Target, a DUF1439 domain-containing protein from Pseudomonadota: MTSSKLHPARRTALRLTAAALGACLLSSCASVLGPRQVELPLHKLQSSLDKRFPINERLLDIFDVQLTRPQLSLVPDQDRVALAVDASVAPPFARAWAGNVAFSGRLYIDPGRAAVMMAEPRVDRLQLGNPDAERQLTRVANTLIDTVARDMPVYAFDQSDLRYAGVQFVPTRIQTTRTGLLVTLEPAK

Starting binder, a nanobody numbered sequentially along its chain: QVQLVESGGGLVQAGDSLRLSCAASGRTESILLVAWFRQAPGKEREFVAAIVWLLDITYYADSVRGRFTISKDNAKNTVNLRMNSLKSEDTAIYYCAAVVPPRGFLLSPRRFREYWGQGTQVTVSS

A model of the two together, with the target as the first chain:
């Protein structure tokens, strides 16, 4: 998850902590750690996502769903993250279809949950082989998606992975960058 | 999570109409689709109809297509099954079921969850 960047820093911090304890007894500076930033590079997020695919699901023993080829992208002008997937669906008593589904949302942090949440979700594209139906269905989907997906947790940090140099951190902010997501961590009060 | 309660079953005569309702409560905003199934005595449970919650796309078993209509009432969080031209072969316990996708789309290792109601009896006499 995100702990790999914090884990190497913890080993370095342990060596520095031994030296810093000596200095802190002289200066009373035990709580000098401030906000920290961790970058989650898009290519690492994409690679982690790729490992989950293909996704094969059989819903209620009547719908076969396959999802493949996830494509994660940043929408920097809107501070959004987008996901597109190829979908193959075999519904009961109907012809199977295949298409591409893309949706996006703005990410934010709920510090109390230590979680990344989604706001303003939107279905950006449904490619089903019928452009008129696709436009109509996309409008309907966008009318409904905010009710269903708003404030949905997307990722939760493990609180134990947010300790550095003996100090508990909490995530407070998330931003898109040109190359990934930037998470701000602050010491817990 | 999601609780489902069916209602509207009863005894009717062949050719009559009947309306079943499936009331959803709890975290209903997470529902991907709702389906009706039925099980007659001594038979396996079979699919009847389904509706995709967000898109109002519907599917029907061939045995009920043209006679049954599935619909959703967002204000009441209910899914309805209007059954017209009922036949004795429609006699069964009718169940509604809901599918909820895993939480956390990007990193969730979890499977889709399925929730079932307790069922409502429909009996069609000749």
């Amino acid at each position: 998850m995100t702990s790999s960047k914090l884990h190497p820093a913890r080993r370095t911090a342990l060596r520095l902590t031994a030296a810093a304890l000596g200095a802190c007894l002289l200066s009373s500076c035990a709580s000098v750690l401030g906000p920290r930033q961790v970058e989650l590079p898009l290519h690492k997020l994409q690679s982690s996502l790729d490992k989950r695919f293909p996704i094969n699901e059989r819903l209620l023993d009547i719908f076969d769903v396959q999802l493949t080829r996830p494509q994660l992208s940043l929408v920097p002008d809107q501070d959004r993250v987008a996901l597109a997937v190829d979908a193959s669906v075999a519904p009961p008593f109907a012809r199977a279809w295949a298409g591409n589904v893309a949706f996006s949302g703005r990410l934010y942090i709920d510090p109390g949950r230590a979680a990344v949440m989604m706001a303003e979700p939107r279905v950006d594209r449904l490619q089903l082989g019928n452009p008129d139906a696709e436009r109509q269905l996309t409008r309907v989907a966008n009318t409904l998606i905010d009710t269903v997906a708003r404030d949905m947790p997307v990722y939760a940090f493990d609180q134990s992975d947010l300790r550095y140099a003996g100090v508990q951190f909490v995530p407070t902010r998330i931003q898109t960058t040109r190359t990934g997501l930037l998470v701000t961590l602050e010491p817990a009060k | 999570q999601v609780q489902l309660v069916e209602s509207g079953g009863g005894l009717v005569q062949a050719g009559d109409s009947l309306r079943l309702s499936c009331a959803a409560s709890g975290r209903t905003e997470s529902i991907l689709l709702v389906a009706w199934f039925r099980q007659a005595p001594g038979k396996e449970r079979e699919f009847v109809a389904a509706i995709v919650w967000l898109l109002d796309i519907t599917y029907y078993a061939d045995s009920v297509r043209g006679r049954f209509t599935i619909s959703k009432d967002n204000a009441k969080n209910t899914v309805n099954l209007r059954m017209n031209s009922l036949k004795s072969e429609d006699t069964a316990i009718y169940y509604c079921a809901a599918v909820v996708p895993p939480r956390g789309f990007l990193l969730s290792p979890r499977r889709f969850r399925e929730y079932w109601g307790q069922g409502t009896q429909v009996t069609v006499s000749s």

The site centered on a hydrophobic stretch of the target, L59, L60, I62 and F63, and a loop spanning P91 to A94. The binder's framework residues F37, F47 and W116, with L33, Y59, A97 and V99 from its CDRs, covered this surface. Binder L54 met L144 on a target helix, and the CDR3 backbone hydrogen-bonded to target R52. All structures were computed, and the effect of each mutation was judged from the predicted interface, with nothing measured. Each trial was compared with the best design so far, called the template.

In trial 1, predicted binding with R103A held. This CDR3 arginine had no steady target contact, and alanine only grazed target V148, so there was apparently little to lose in this pose. The template was unchanged.

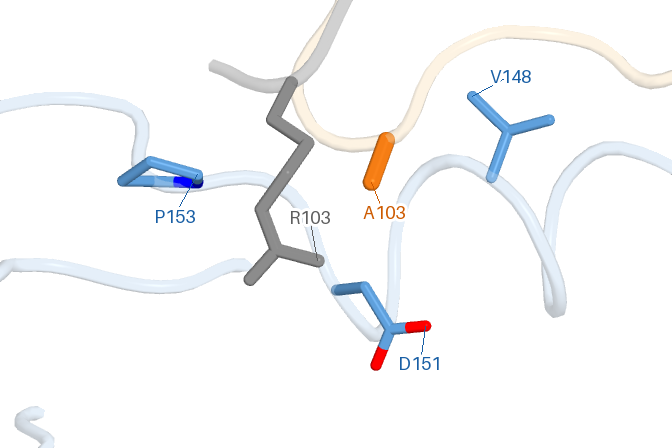
R103A near target V148, D151 and P153, with the old side chain gray, the new one orange and target residues blue. These views use one predicted model apiece and draw its polar contacts as dashes; the text counts only contacts that most of the models share.

In trial 2, F105Y and S108E improved predicted binding. Both CDR3 positions had made backbone hydrogen bonds to target R52. Now Y105 packed against target A115 and P153 through A156, while E108 only brushed R52. Binder L106 and L107 formed backbone-to-backbone hydrogen bonds with target P153 and V154. This strand-like pairing may explain the gain, though neither mutation was tested alone. Both entered the template.

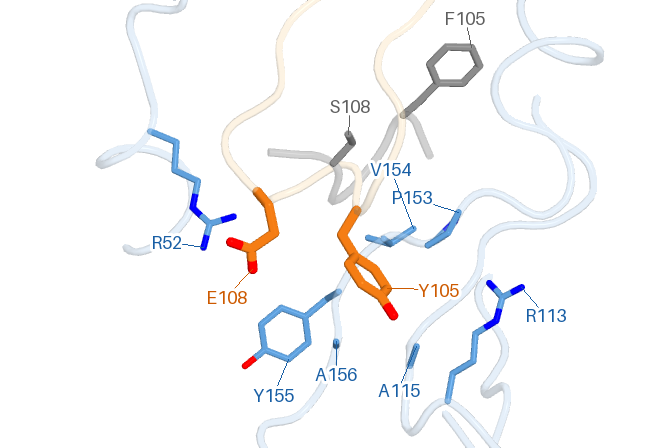
F105Y and S108E near target R52, A115 and P153 to A156, with the old binder laid onto the new pose.

Given I57V and R110L in trial 3, the binder was expected to bind worse. In CDR2, position 57 lost its faint touch on target L137. In CDR3, leucine only skimmed target E57 and L67, and lacked the charge that could have complemented E57. Binder Y105 also left target A115. These small changes did not identify a cause, and the template stood.

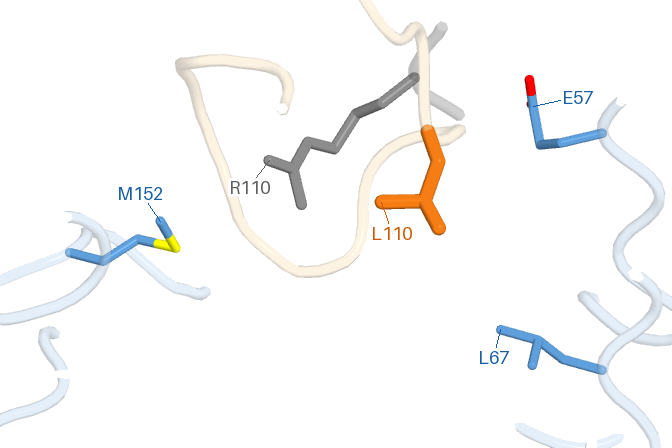
R110L near target E57, L67 and M152.

Following Y105N and F112Y in trial 4, modelled binding was essentially unaltered. Of the tyrosine's packing partners, N105 kept only target P153. Y112 retained the phenylalanine's packing on target E57 and L59, added R58, and hydrogen-bonded to the backbone of R58 and L60, plausibly through its hydroxyl. A gain at one position may have offset a loss at the other. Neither mutation was kept.

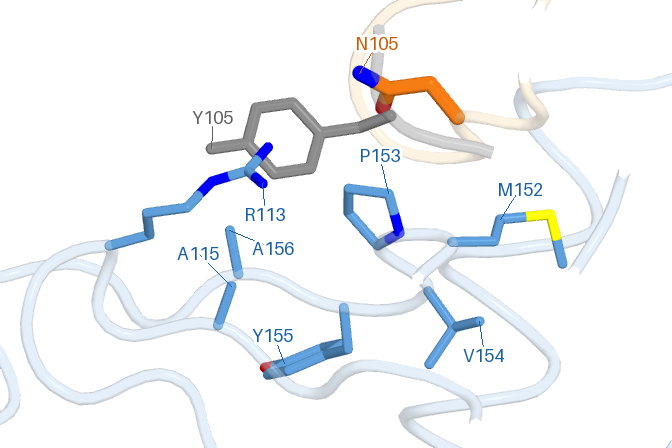
Y105N near target A115 and M152 to A156.

In trial 5, P101I appeared to boost predicted binding. Proline and isoleucine both packed on target V148, so the visible gains lay further along CDR3: R103 settled on target M152, and L106 on M118 and A149, although L107 lost its hold on V154. Isoleucine suits a hydrophobic helix face, and removing proline's backbone constraint may have let the loop seat better. P101I joined the template.

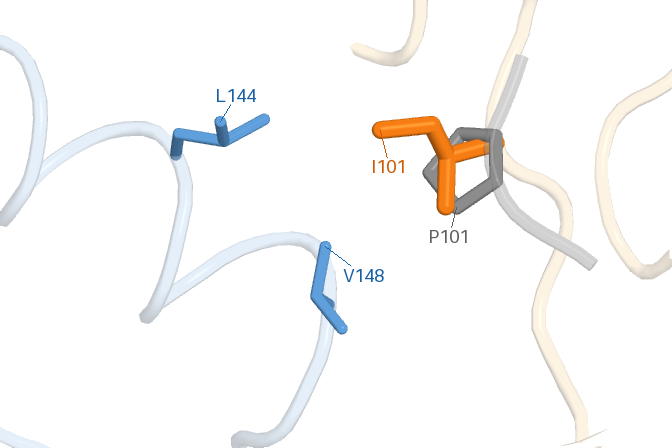
P101I near target L144 and V148.

In trial 6, predicted binding with G104S worsened. Serine, like glycine, only grazed target M152 and P153, but the flanking CDR3 residues suffered: R103 left target M152, and Y105 left Y155 and A156. The loop may need a backbone shape that glycine adopts most easily. G104 stayed.

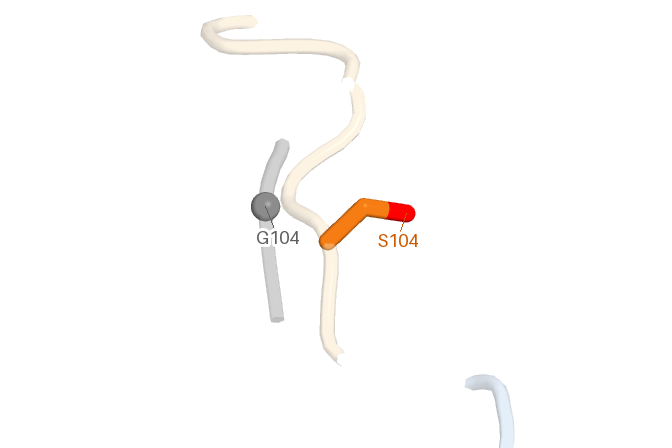
G104S, with no target residue close enough to be drawn.

In trial 7, L107S weakened predicted binding. This CDR3 leucine had packed on target F53 and I55 and made a backbone hydrogen bond to R52. Serine instead bonded to the backbone of target D151, and the pose shifted, with CDR2 losing packing on target V140 and T143. A small polar side chain probably could not anchor the loop in that hydrophobic spot. L107 stayed.

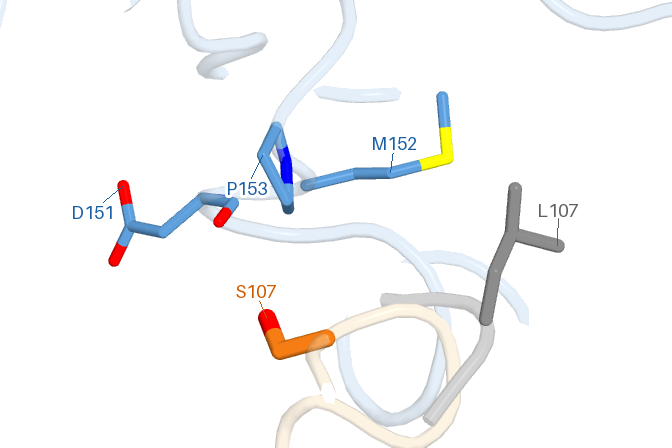
L107S near target D151, M152 and P153, with the old binder laid onto the new pose.

With S30W and G104E in trial 8, the binder was expected to bind far worse. In CDR1, a light touch on target T147 gave way to tryptophan packing on V148, while binder I101 lost that same valine. E104 found no steady contact, and the pose moved. Competition for V148 and the loss of glycine were both plausible causes. The pair was discarded.

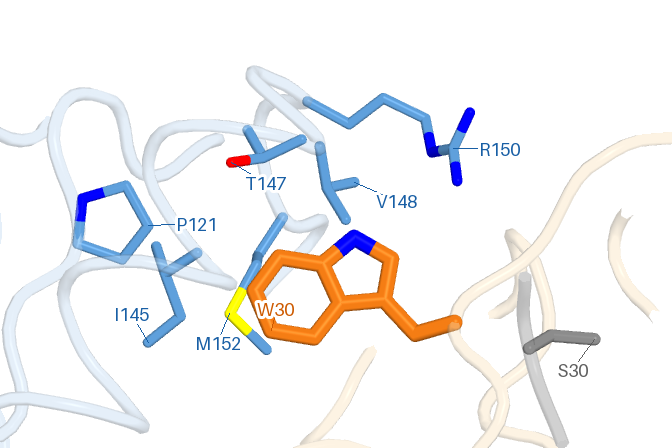
S30W near target I145, T147, V148 and M152.

Following R103A and E108S in trial 9, modelled binding was sharply reduced. Unlike in trial 1, R103 now packed on target M152 and hydrogen-bonded to the D151 backbone, and alanine merely grazed T147 and V148. Position 108 lost its faint contacts with target R52 and E57. The pose shifted and binder Y105 came off P153, Y155 and A156, despite a new salt bridge from binder R111 to target E57. A once dispensable arginine may have become useful as the loop changed, though E108S confounded that reading. Neither was kept.

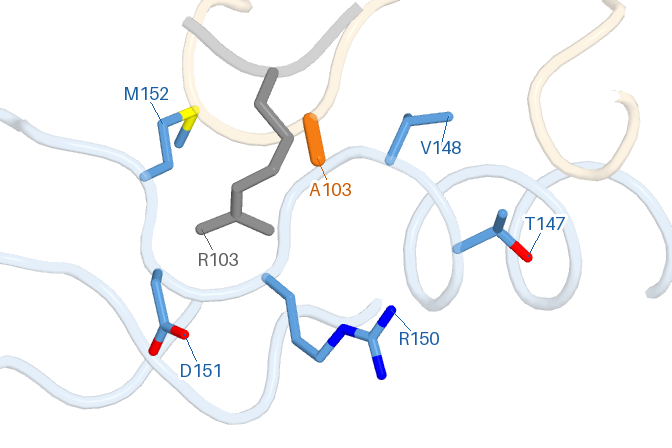
R103A near target V148, D151 and M152.

In trial 10, E108S with R113K appeared to compromise predicted binding. Serine still brushed target R52 but offered it no opposite charge, and neither residue at binder position 113 touched the target steadily. Elsewhere in CDR3, L107 left target F53, and R110 and R111 lost hydrogen bonds to target E57 and V148. E108 may help position the loop, although its effect was not isolated. The template stood.

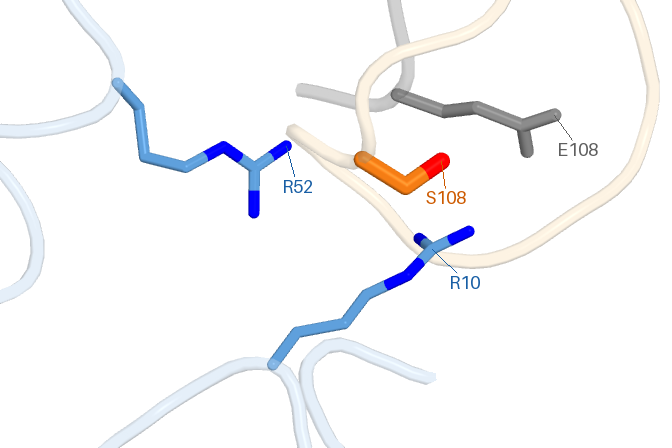
E108S near target R10 and R52.

In trial 11, predicted binding with L107W worsened. Tryptophan kept the backbone bond to target R52, added a bond to the V154 backbone, and packed on L49, L72, L83 and V154. However, it gave up F53 and I55, and binder R111 lost its bond to target V148. Since serine also fared worse, the position seemed to favor leucine's size and shape as well as its hydrophobicity. L107 stayed.

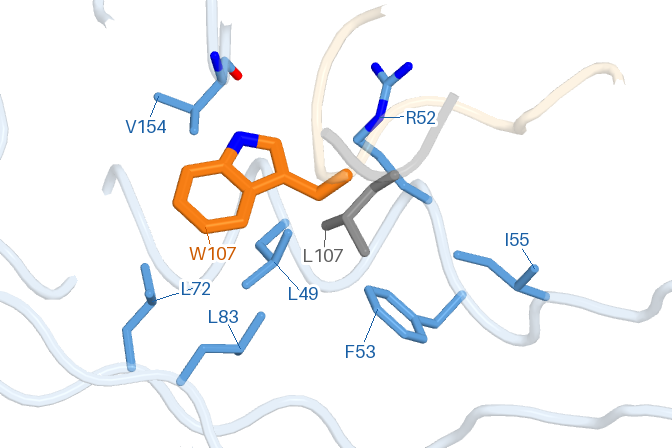
L107W among target L49, F53, I55, L72, L83 and V154.

In trial 12, L33N and A97Y greatly weakened predicted binding. L33 in CDR1 had packed on target F63, and A97 at the base of CDR3 on L60. The variant could not be placed reliably, so its contacts were unknown. A polar amide facing F63 or a large ring crowding L60 could each have disrupted this hydrophobic core. Both were dropped.

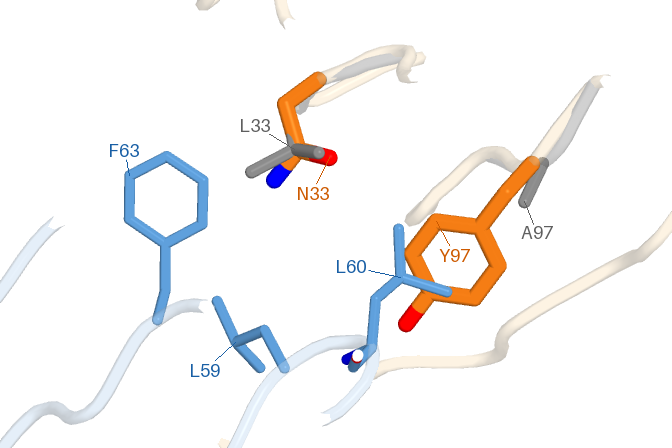
L33N and A97Y near target L59, L60 and F63, with the variant laid onto the earlier design's pose.

Given R111G in trial 13, the binder was expected to bind worse. This CDR3 arginine had hydrogen-bonded to the backbone of target V148, whereas glycine only skimmed E57. New contacts from binder A50 to target F63 and from R103 to target T147 apparently did not replace that long polar reach to the helix end. R111 stayed.

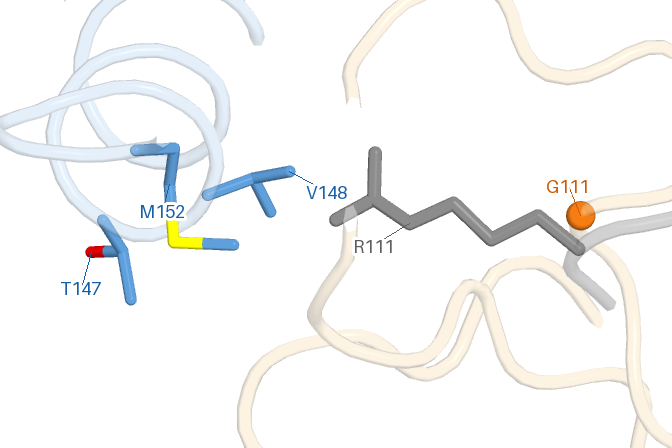
R111G near target T147, V148 and M152.

Following L33R in trial 14, modelled binding was severely reduced. Leucine had packed on target F63, and with arginine no reliable pose emerged. This time the change at position 33 stood alone, suggesting that a long, charged side chain fits poorly against this nonpolar patch. The template kept L33.

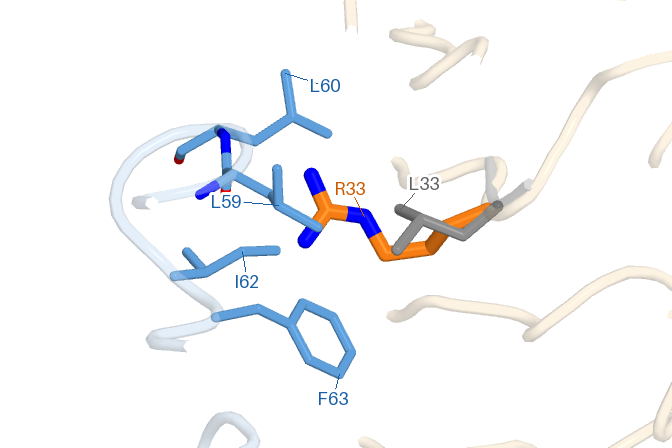
L33R near target L59, L60, I62 and F63, with the variant laid onto the earlier design's pose.

In trial 15, E29N and S30L appeared to compromise predicted binding. Both CDR1 residues had lightly touched target T147. N29 made no steady contact, while L30 packed on V148. As with tryptophan there, binder I101 lost V148 and binder L54 lost target T143. A larger residue at position 30 may simply displace useful packing, though it was never tested alone. The pair was dropped.

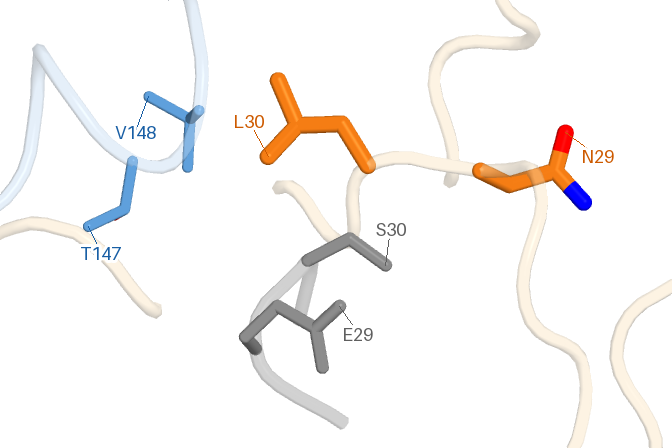
S30L and E29N near target T147 and V148.

In trial 16, predicted binding with A97V worsened greatly. Valine still packed on target L60, yet binder L54 lost target T143, and L106 lost both its packing on A149 and its backbone pairing with P153. The extra bulk probably disturbed how the binder sat over L60, with effects across the interface, which would also fit the result with tyrosine. A97 stayed.

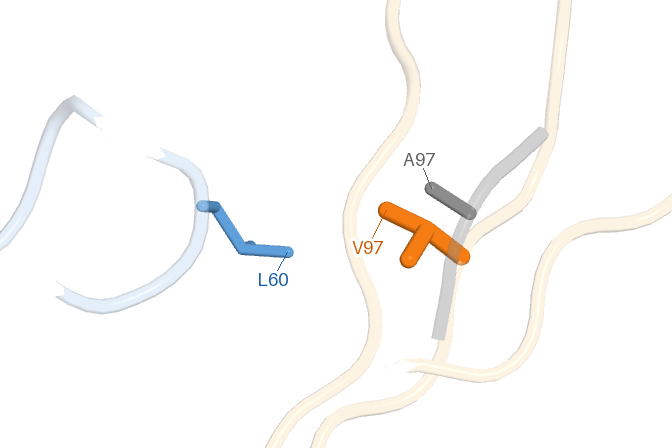
A97V beside target L60.

In trial 17, L54N and R103L greatly weakened predicted binding. In CDR2, leucine had packed on target T143, while asparagine only grazed V140 and L144. L103 lost the arginine's contacts with target D151 and M152 and found no steady replacement. Binder L106 also left target F103 and M118. Either a polar residue on the helix face or the lost hydrogen bond could have contributed. Neither mutation was kept.

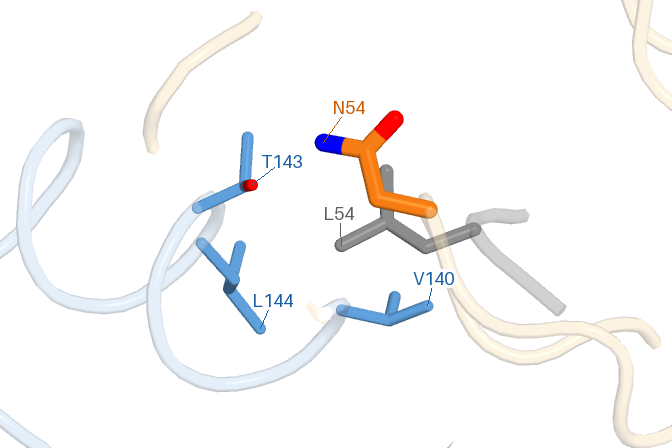
L54N near target V140, T143 and L144.

With V52I and L55G in trial 18, the binder was expected to bind better. In CDR2, valine had made no steady contact, but the longer isoleucine reached target F63. Glycine gave up the leucine's packing on target L137 and V140, leaving only a faint touch on V140. Added cover on F63 may have outweighed that loss, or glycine may have eased the CDR2 turn. Both entered the template.

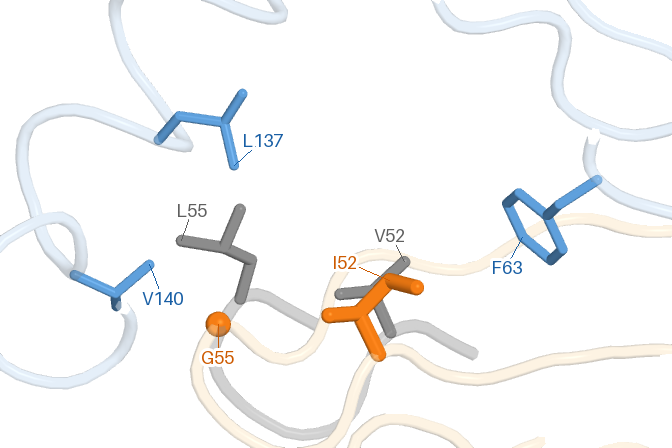
L55G and V52I near target F63, L137 and V140.

The best design carried V52I, L55G, P101I, F105Y and S108E. It had a confidently modelled interface and was predicted to bind far better than the start.

Final sequence: QVQLVESGGGLVQAGDSLRLSCAASGRTESILLVAWFRQAPGKEREFVAAIIWLGDITYYADSVRGRFTISKDNAKNTVNLRMNSLKSEDTAIYYCAAVVIPRGYLLEPRRFREYWGQGTQVTVSS

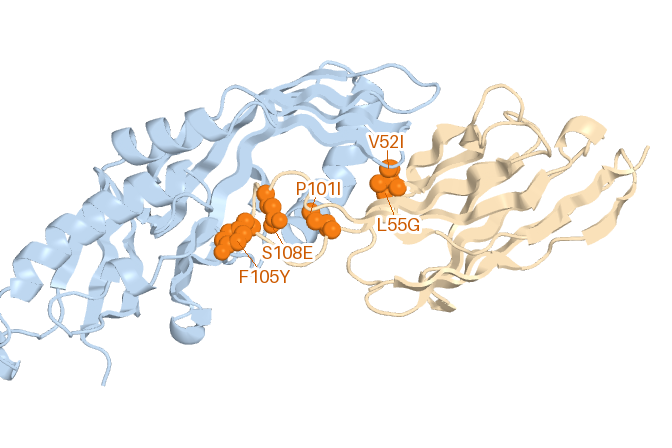
The final complex, with the target pale blue, the binder pale orange and side chains that differ from the start as orange spheres.

Overall, the predictions favored close hydrophobic cover of target L59, L60, I62, F63 and P91 to A94. On the binder, that meant leucine at 33, a small alanine at 97, and V99 with the aromatics F37, F47, Y59, F112 and W116. I52 extended this cover, while L54 and I101 supplied aliphatic packing on the target helix from T143 to V148.

They also favored a CDR3 laid along target P153 to A156, with glycine at 104, leucine at 106 pairing through its backbone, and leucine at 107 against target F53 and I55. Arginine at 111, and less certainly at 103, supplied hydrogen bonds to the target backbone. Y105 and E108 were favored as a pair, although asparagine at 105 was tolerated alongside Y112. The changes to avoid were charge and probably other polar groups at 33, added bulk at 97, replacement of G104, a much smaller or larger residue at 107, and probably large side chains at 30 that compete for target V148.